Point mutations in a minibinder against a molybdopterin synthase sulfur carrier subunit

The target is the molybdopterin synthase sulfur carrier subunit from unclassified Candidatus Kentron.

Target sequence: MSETTMRYRVTLFAGLKEHTGREEWIHEGDAALTARELLHAFFDQYPGLEKLREVTRIAINHAFCREDSPVDPADELAFIPPVSGG

Starting sequence of the 72-residue binder: GRSLREVAREVVRLARSQWPGLSSDEKLLVYYARAAVRQAVDPSAAPFVGRSPRQRRRLARRLERLAARLRQ

Here is the predicted structure of the unmutated complex.
């Protein structure tokens, strides 16, 4: 079996966690993704969170990254929403 | 009070051994603390921690409370 499946595990916080009911979001596919593509896949799946799409950042191994950064399934991944105002 | 960088460094240090016991909100604050520490070395890497002195001061106060709790 030479097939490779990319399995991304993304930690969710705050409103992302509350809306989805999940502490982690699992995304599987056969293509390597950029940070932007992974974020878009999440928000496409959860349209009720659309207002957070452009203000949520991905953290890769504890650092914020550029949107065109490649994402490795082995990375520690988190979606970081803006600090709640109140 | 302490600067955002100073308190962020302490939070990162204290959180290292306590990560599994942190609440979701506390883990998010640790991510912001890590960003704040990195911003001092690479300002382009951490725009999310606040662009105004007031926003950065507010985050520093939240991190100060977290640090105090983690010392217990």
């Amino acid at each position: 079996m030479s097939e490779t499946t990319m399995r991304y595990r993304v930690t969710l916080f705050a409103g992302l966690k509350e809306h989805t009911g999940r502490e982690e979001w699992i995304h599987e596919g056969d293509a390597a993704l950029t940070a932007r593509e992974l974020l878009h896949a999440f928000f496409d799946q959860y349209p009720g969170l659309e207002k957070l799409r452009e203000v949520t950042r991905i953290a890769i191994n504890h650092a914020f990254c550029r949107e065109d950064s490649p994402v490795d399934p082995a990375d520690e991944l988190a979606f970081i929403p803006p600090v709640s105002g109140g | 009070g302490r600067s955002l960088r100073e308190v962020a460094r302490e939070v990162v240090r204290l959180a290292r051994s306590q990560w599994p016991g942190l609440s979701s909100d506390e883990k998010l604050l640790v991510y912001y603390a890590r960003a704040a520490v990195r911003q001092a070395v690479d300002p382009s890497a951490a725009p999310f921690v606040g662009r105004s002195p007031r926003q950065r001061r507010r985050l520093a106060r939240r991190l100060e409370r977290l640090a105090a709790r983690l010392r217990q």

All structures and outcomes here are computed predictions, not laboratory measurements.

The first variant carries R38→E in helix 2 of the binder, and its complex with the target is predicted to form far more readily than that of the starting design. R38 has no stable contact, and E38 only grazes target F64. Elsewhere, binder W19 gains hydrogen bonds to target H62 and E76, and binder S24 to target K17, while binder L28, R34 and F48 give up some contact. The benefit may therefore be indirect, with the charge reversal near target R57 letting the binder settle differently. This variant becomes the baseline, the design on which further mutations are made.

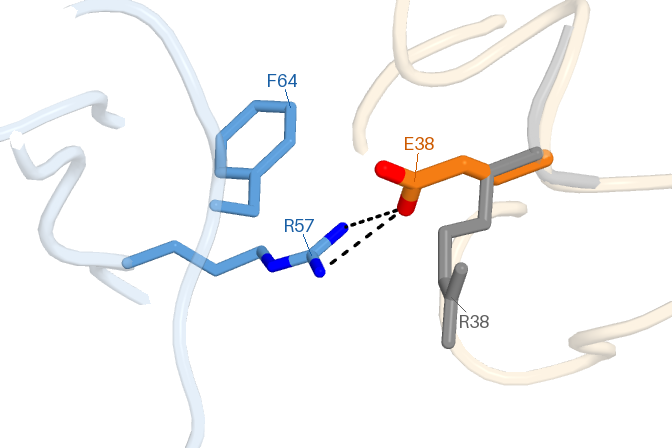
R38→E near target R57 and F64, with the old binder laid onto the new pose, the old side chain gray, the new one orange and target residues blue. These views use one predicted model apiece and draw its polar contacts as dashes; the text counts only contacts that most of the models share.

With Q55→N in helix 4, the binder is expected to bind about as well as the baseline. Both amides merely brush G85 and G86 at the target's C terminus. A backbone hydrogen bond between binder P47 and target V83 is lost at no evident cost. Q55 stays.

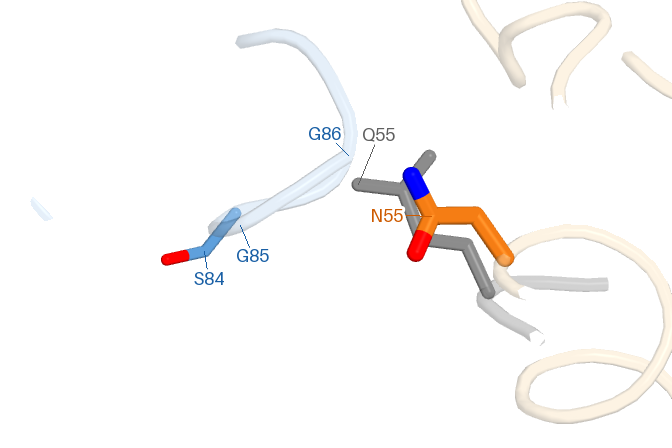
Q55→N beside target S84, G85 and G86.

Relative to the baseline, Q55→I is predicted to bind about the same. Isoleucine shifts the glancing contact to target V83, which binder V49 now also rests against, while binder P47 again loses its backbone bond. These small changes may offset one another, and the mutation is not kept.

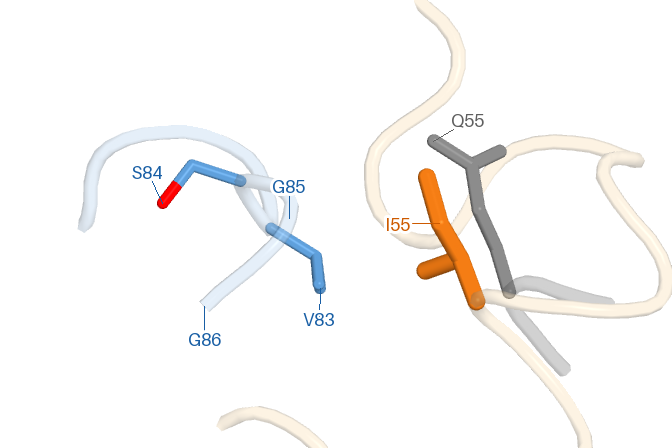
Q55→I with target V83 through G86.

In helix 2, L28→I pushes predicted binding sharply downward. Leucine lies against target F13, whereas isoleucine reaches target I80 and P81 as well, but the hydrogen bonds from binder W19 and S24 disappear. A side chain that branches close to the backbone may shift how the helix sits, so that touching more residues gives a poorer fit. L28 is retained.

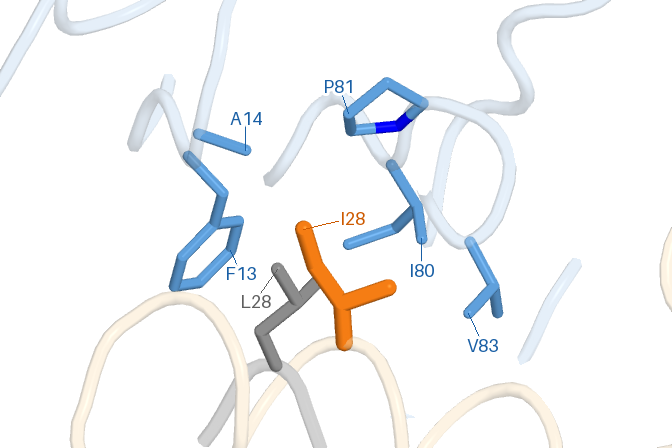
L28→I among target F13, A14, I80, P81 and V83.

If the binder undergoes S44→A in helix 3, its complex is predicted to form about as readily as before. Neither residue holds a steady contact with the target here, which probably explains why the hydroxyl is dispensable. The baseline is unchanged.

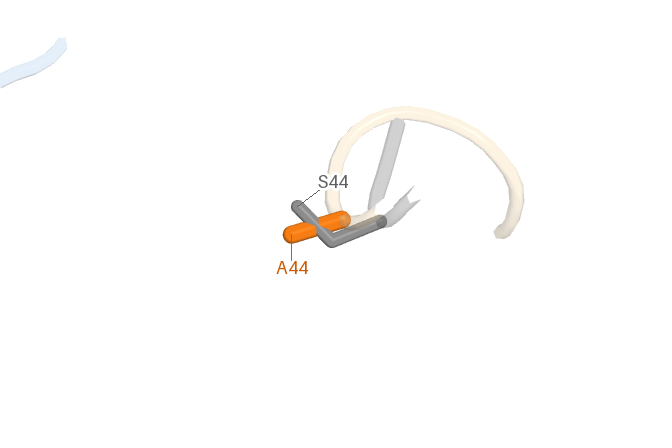
S44→A, with no target residue close enough to be drawn.

With V49→I in helix 3, modelled binding stays about level. Both side chains only skim target V83. A salt bridge appears between binder D42 and target R57 without a net benefit, and V49 stays.

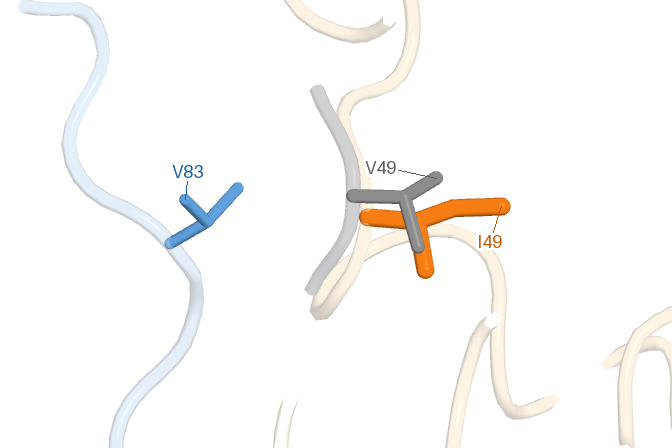
V49→I next to target V83.

Compared with the baseline, Y32→P in helix 2 is predicted to bind far worse. The tyrosine hydrogen-bonds to the backbone of target P81 and P82 and lies against P82 and V83. The variant cannot be placed reliably, so its contacts are unknown. Proline lacks both the aromatic ring and the hydroxyl, and may also distort the helix. It is not carried forward.

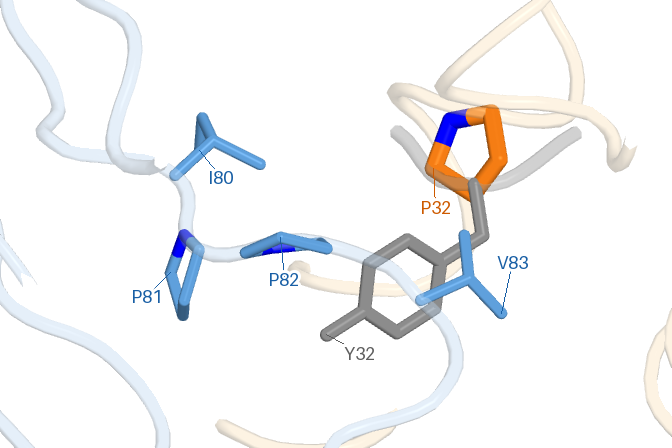
Y32→P with target I80, P81, P82 and V83.

The mutation L28→M drives predicted binding steeply down. Methionine meets target F13 just as leucine does, so the contacts do not explain the loss. Taken with the isoleucine variant, this suggests that the site needs the shape of leucine as well as its hydrophobicity. L28 remains.

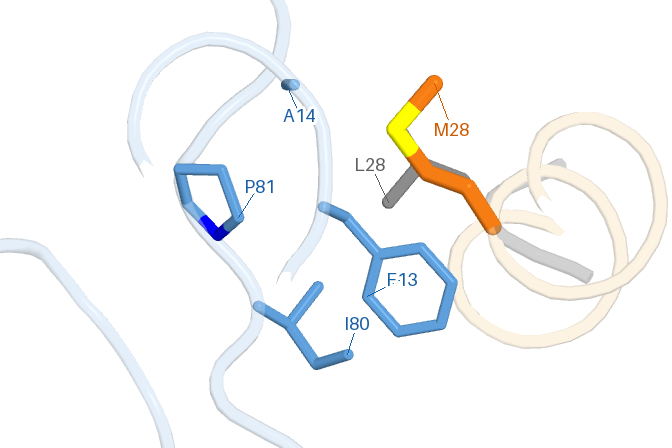
L28→M among target F13, A14, I80 and P81.

If the binder takes Y32→D, the complex is expected to form far less readily. Aspartate still touches target V83 but loses the tyrosine's hydrogen bonds and its contact with target P82. Binder F48 also comes away from target I80 and P81, and binder P47 loses its backbone bond. Both replacements at position 32 point to a need for a large aromatic residue that can reach this nonpolar stretch and donate a hydrogen bond to its backbone. Y32 is kept.

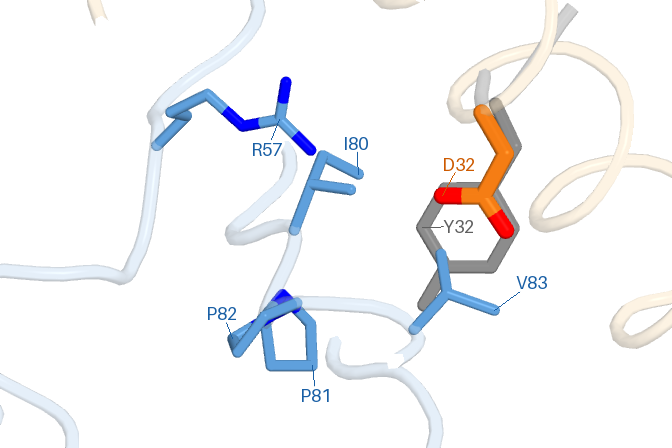
Y32→D with target R57 and I80 through V83.

With A45→L in helix 3, the binder is predicted to bind better. Alanine makes no lasting contact, whereas leucine reaches the ring of target F64. Target R57 also gains a salt bridge with binder D42 and a hydrogen bond with binder S44. Because that salt bridge brings no net gain in the V49→I variant, the added hydrophobic contact is a likelier cause, perhaps helped by the S44 bond. A45→L joins R38→E in the baseline.

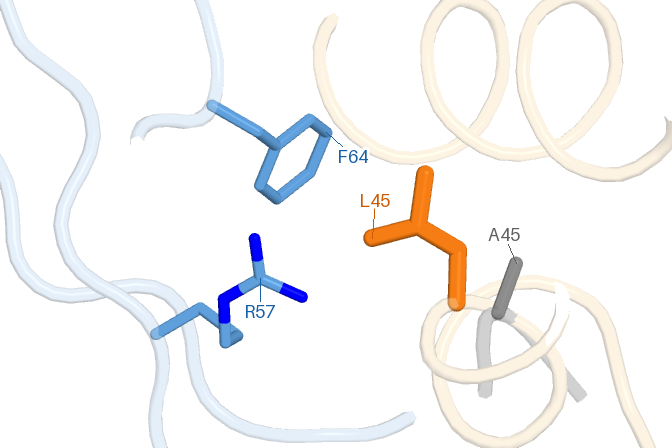
A45→L near target R57 and F64.

Against this baseline, A35→R in helix 2 is predicted to bind far worse. Both residues contact target F64, but arginine brings a positive charge close to target R57. Binder D42 and S44 lose their hold on R57, and binder L45 leaves F64. Repulsion and crowding probably outweigh the extra packing gained by binder Y31 and Y32, and A35 stays.

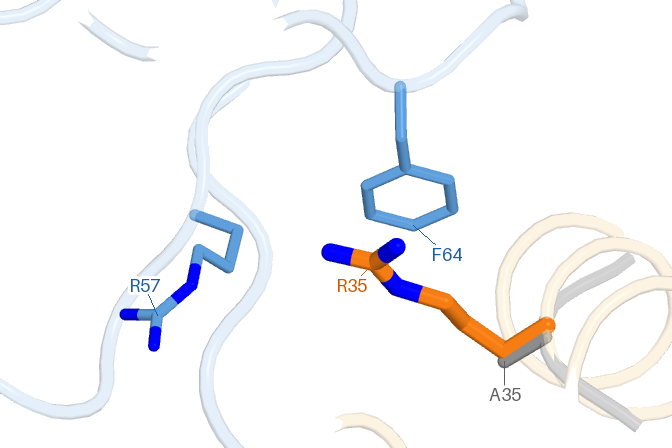
A35→R near target R57 and F64.

The mutation L45→V moves predicted binding downward. The shorter valine loses leucine's contact with target F64 and, like alanine, finds no steady partner. This supports the inference that position 45 needs enough length to reach the ring. L45 is retained.

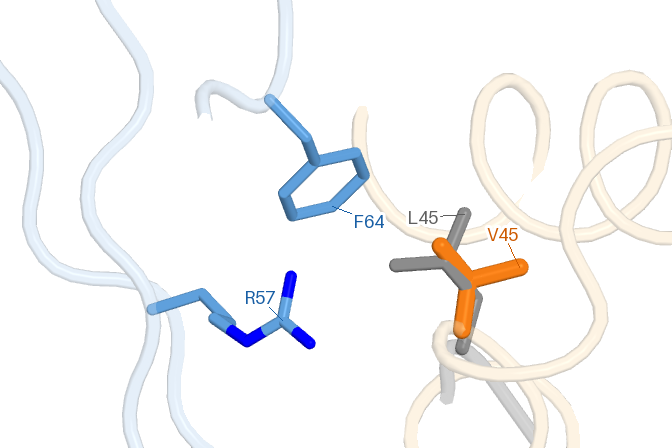
L45→V near target R57 and F64.

If S24→L is introduced in helix 2, the complex is predicted to form about as readily. A hydrogen bond to target K17 gives way to packing against target F13 and E23. The exchange appears roughly even, and the baseline keeps serine.

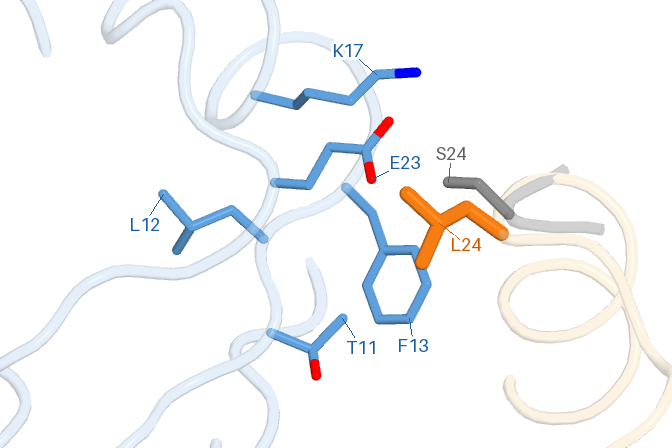
S24→L with target T11, L12, F13, K17 and E23.

With F48→L in helix 3, the binder is expected to bind better. Leucine keeps the contacts with target R57, I80 and P82, trades P81 for F64, and forms a backbone hydrogen bond with target V83 in place of the one from binder P47. Binder Y31, Y32 and L45 gain contact with target F64, I80 and R57, respectively, although binder R34 no longer rests on target H62. The smaller side chain may let both helices seat more closely. The mutation enters the baseline.

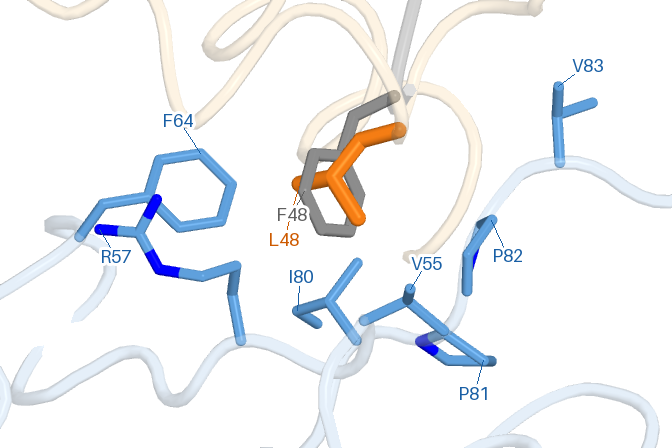
F48→L among target V55, R57, F64 and I80 through V83.

Relative to the updated baseline, P47→S in helix 3 is predicted to bind about equally. Either residue makes only marginal contact with target P82, so this side chain seems to contribute little. P47 stays.

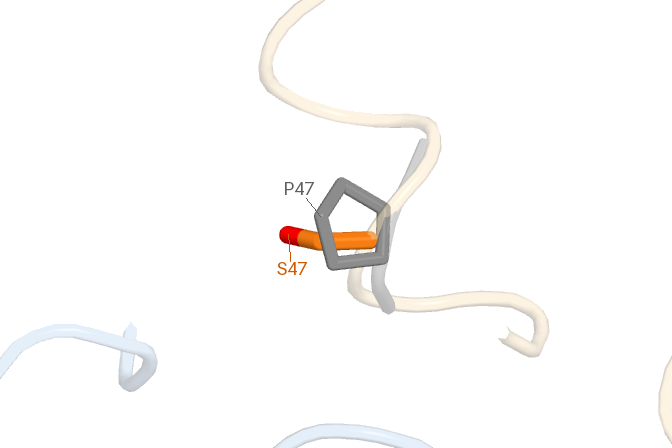
P47→S, with no target residue drawn.

The mutation Q55→L leaves predicted binding essentially where it is. Leucine brushes target S84 and G85 instead of G85 and G86, and binder R58 gains a hydrogen bond to the backbone of target G85. As with asparagine and isoleucine, light contact with the target's tail seems to matter little, and the mutation is not adopted.

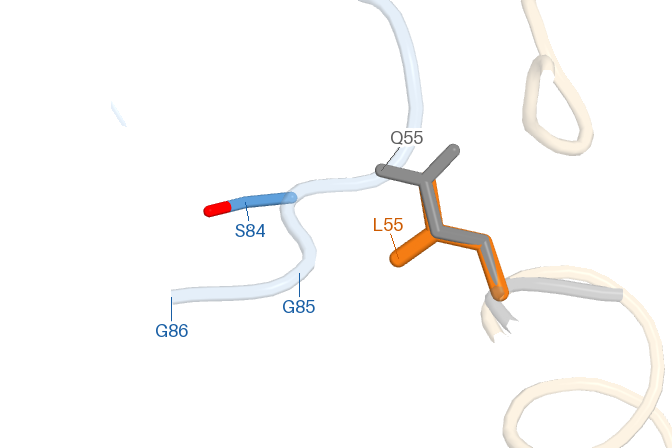
Q55→L beside target S84, G85 and G86.

If the binder undergoes Y31→F in helix 2, its complex is expected to form about as readily as the baseline's. Both rings sit against target F13, A59, H62, F64, A78 and I80, which suggests that the ring does the work and the hydroxyl is optional. Y31 remains.

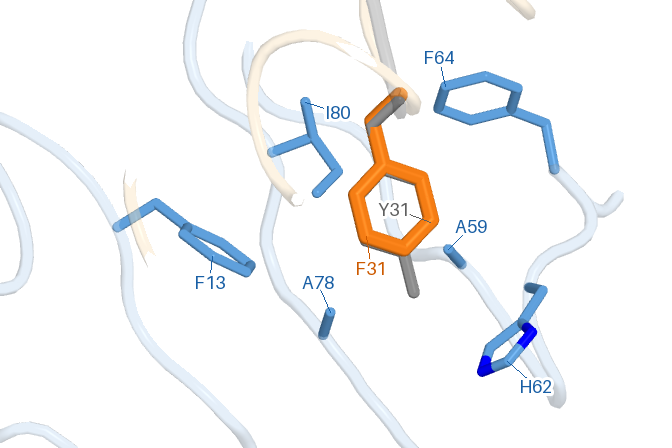
Y31→F among target F13, A59, H62, F64, A78 and I80.

The best design overall combines R38→E, A45→L and F48→L. It is predicted to bind far better than the starting design, and its interface is modelled with confidence.

Final sequence: GRSLREVAREVVRLARSQWPGLSSDEKLLVYYARAAVEQAVDPSLAPLVGRSPRQRRRLARRLERLAARLRQ

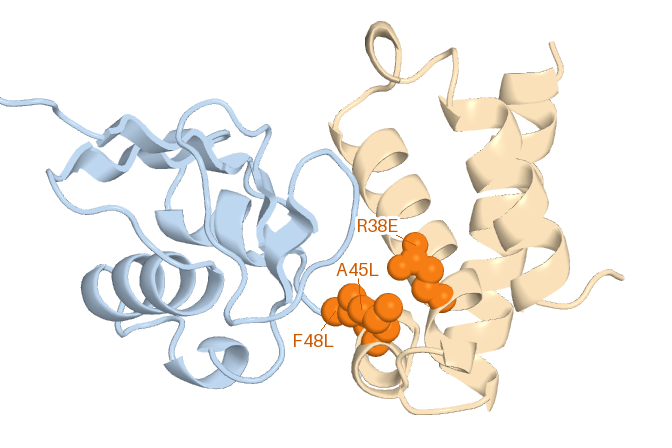
The whole final complex, with the target pale blue, the binder pale orange and the side chains that differ from the start as orange spheres.

The predictions favor a binder whose helices 2 and 3 cover the nonpolar surface formed by target F13, F64 and I80 through V83. On helix 2, they favor leucine at 28 against target F13, tyrosine or phenylalanine at 31, tyrosine at 32 to hydrogen-bond with the target backbone, and a small alanine at 35 against target F64. On helix 3, they favor leucine at both 45 and 48, apparently long enough to reach F64 at the first and compact enough to fit at the second. Around this core, glutamate is preferred to arginine at binder position 38. Binder W19 engages target H62 and E76, and binder D42 and S44 engage target R57, although no variant isolates the value of these polar contacts.

The predictions disfavor isoleucine or methionine at binder position 28, proline or aspartate at 32, short side chains at 45, and arginine at 35 or 38, near target R57. The substitutions tried at binder positions 24, 47, 49 and 55 are tolerated but offer no predicted gain.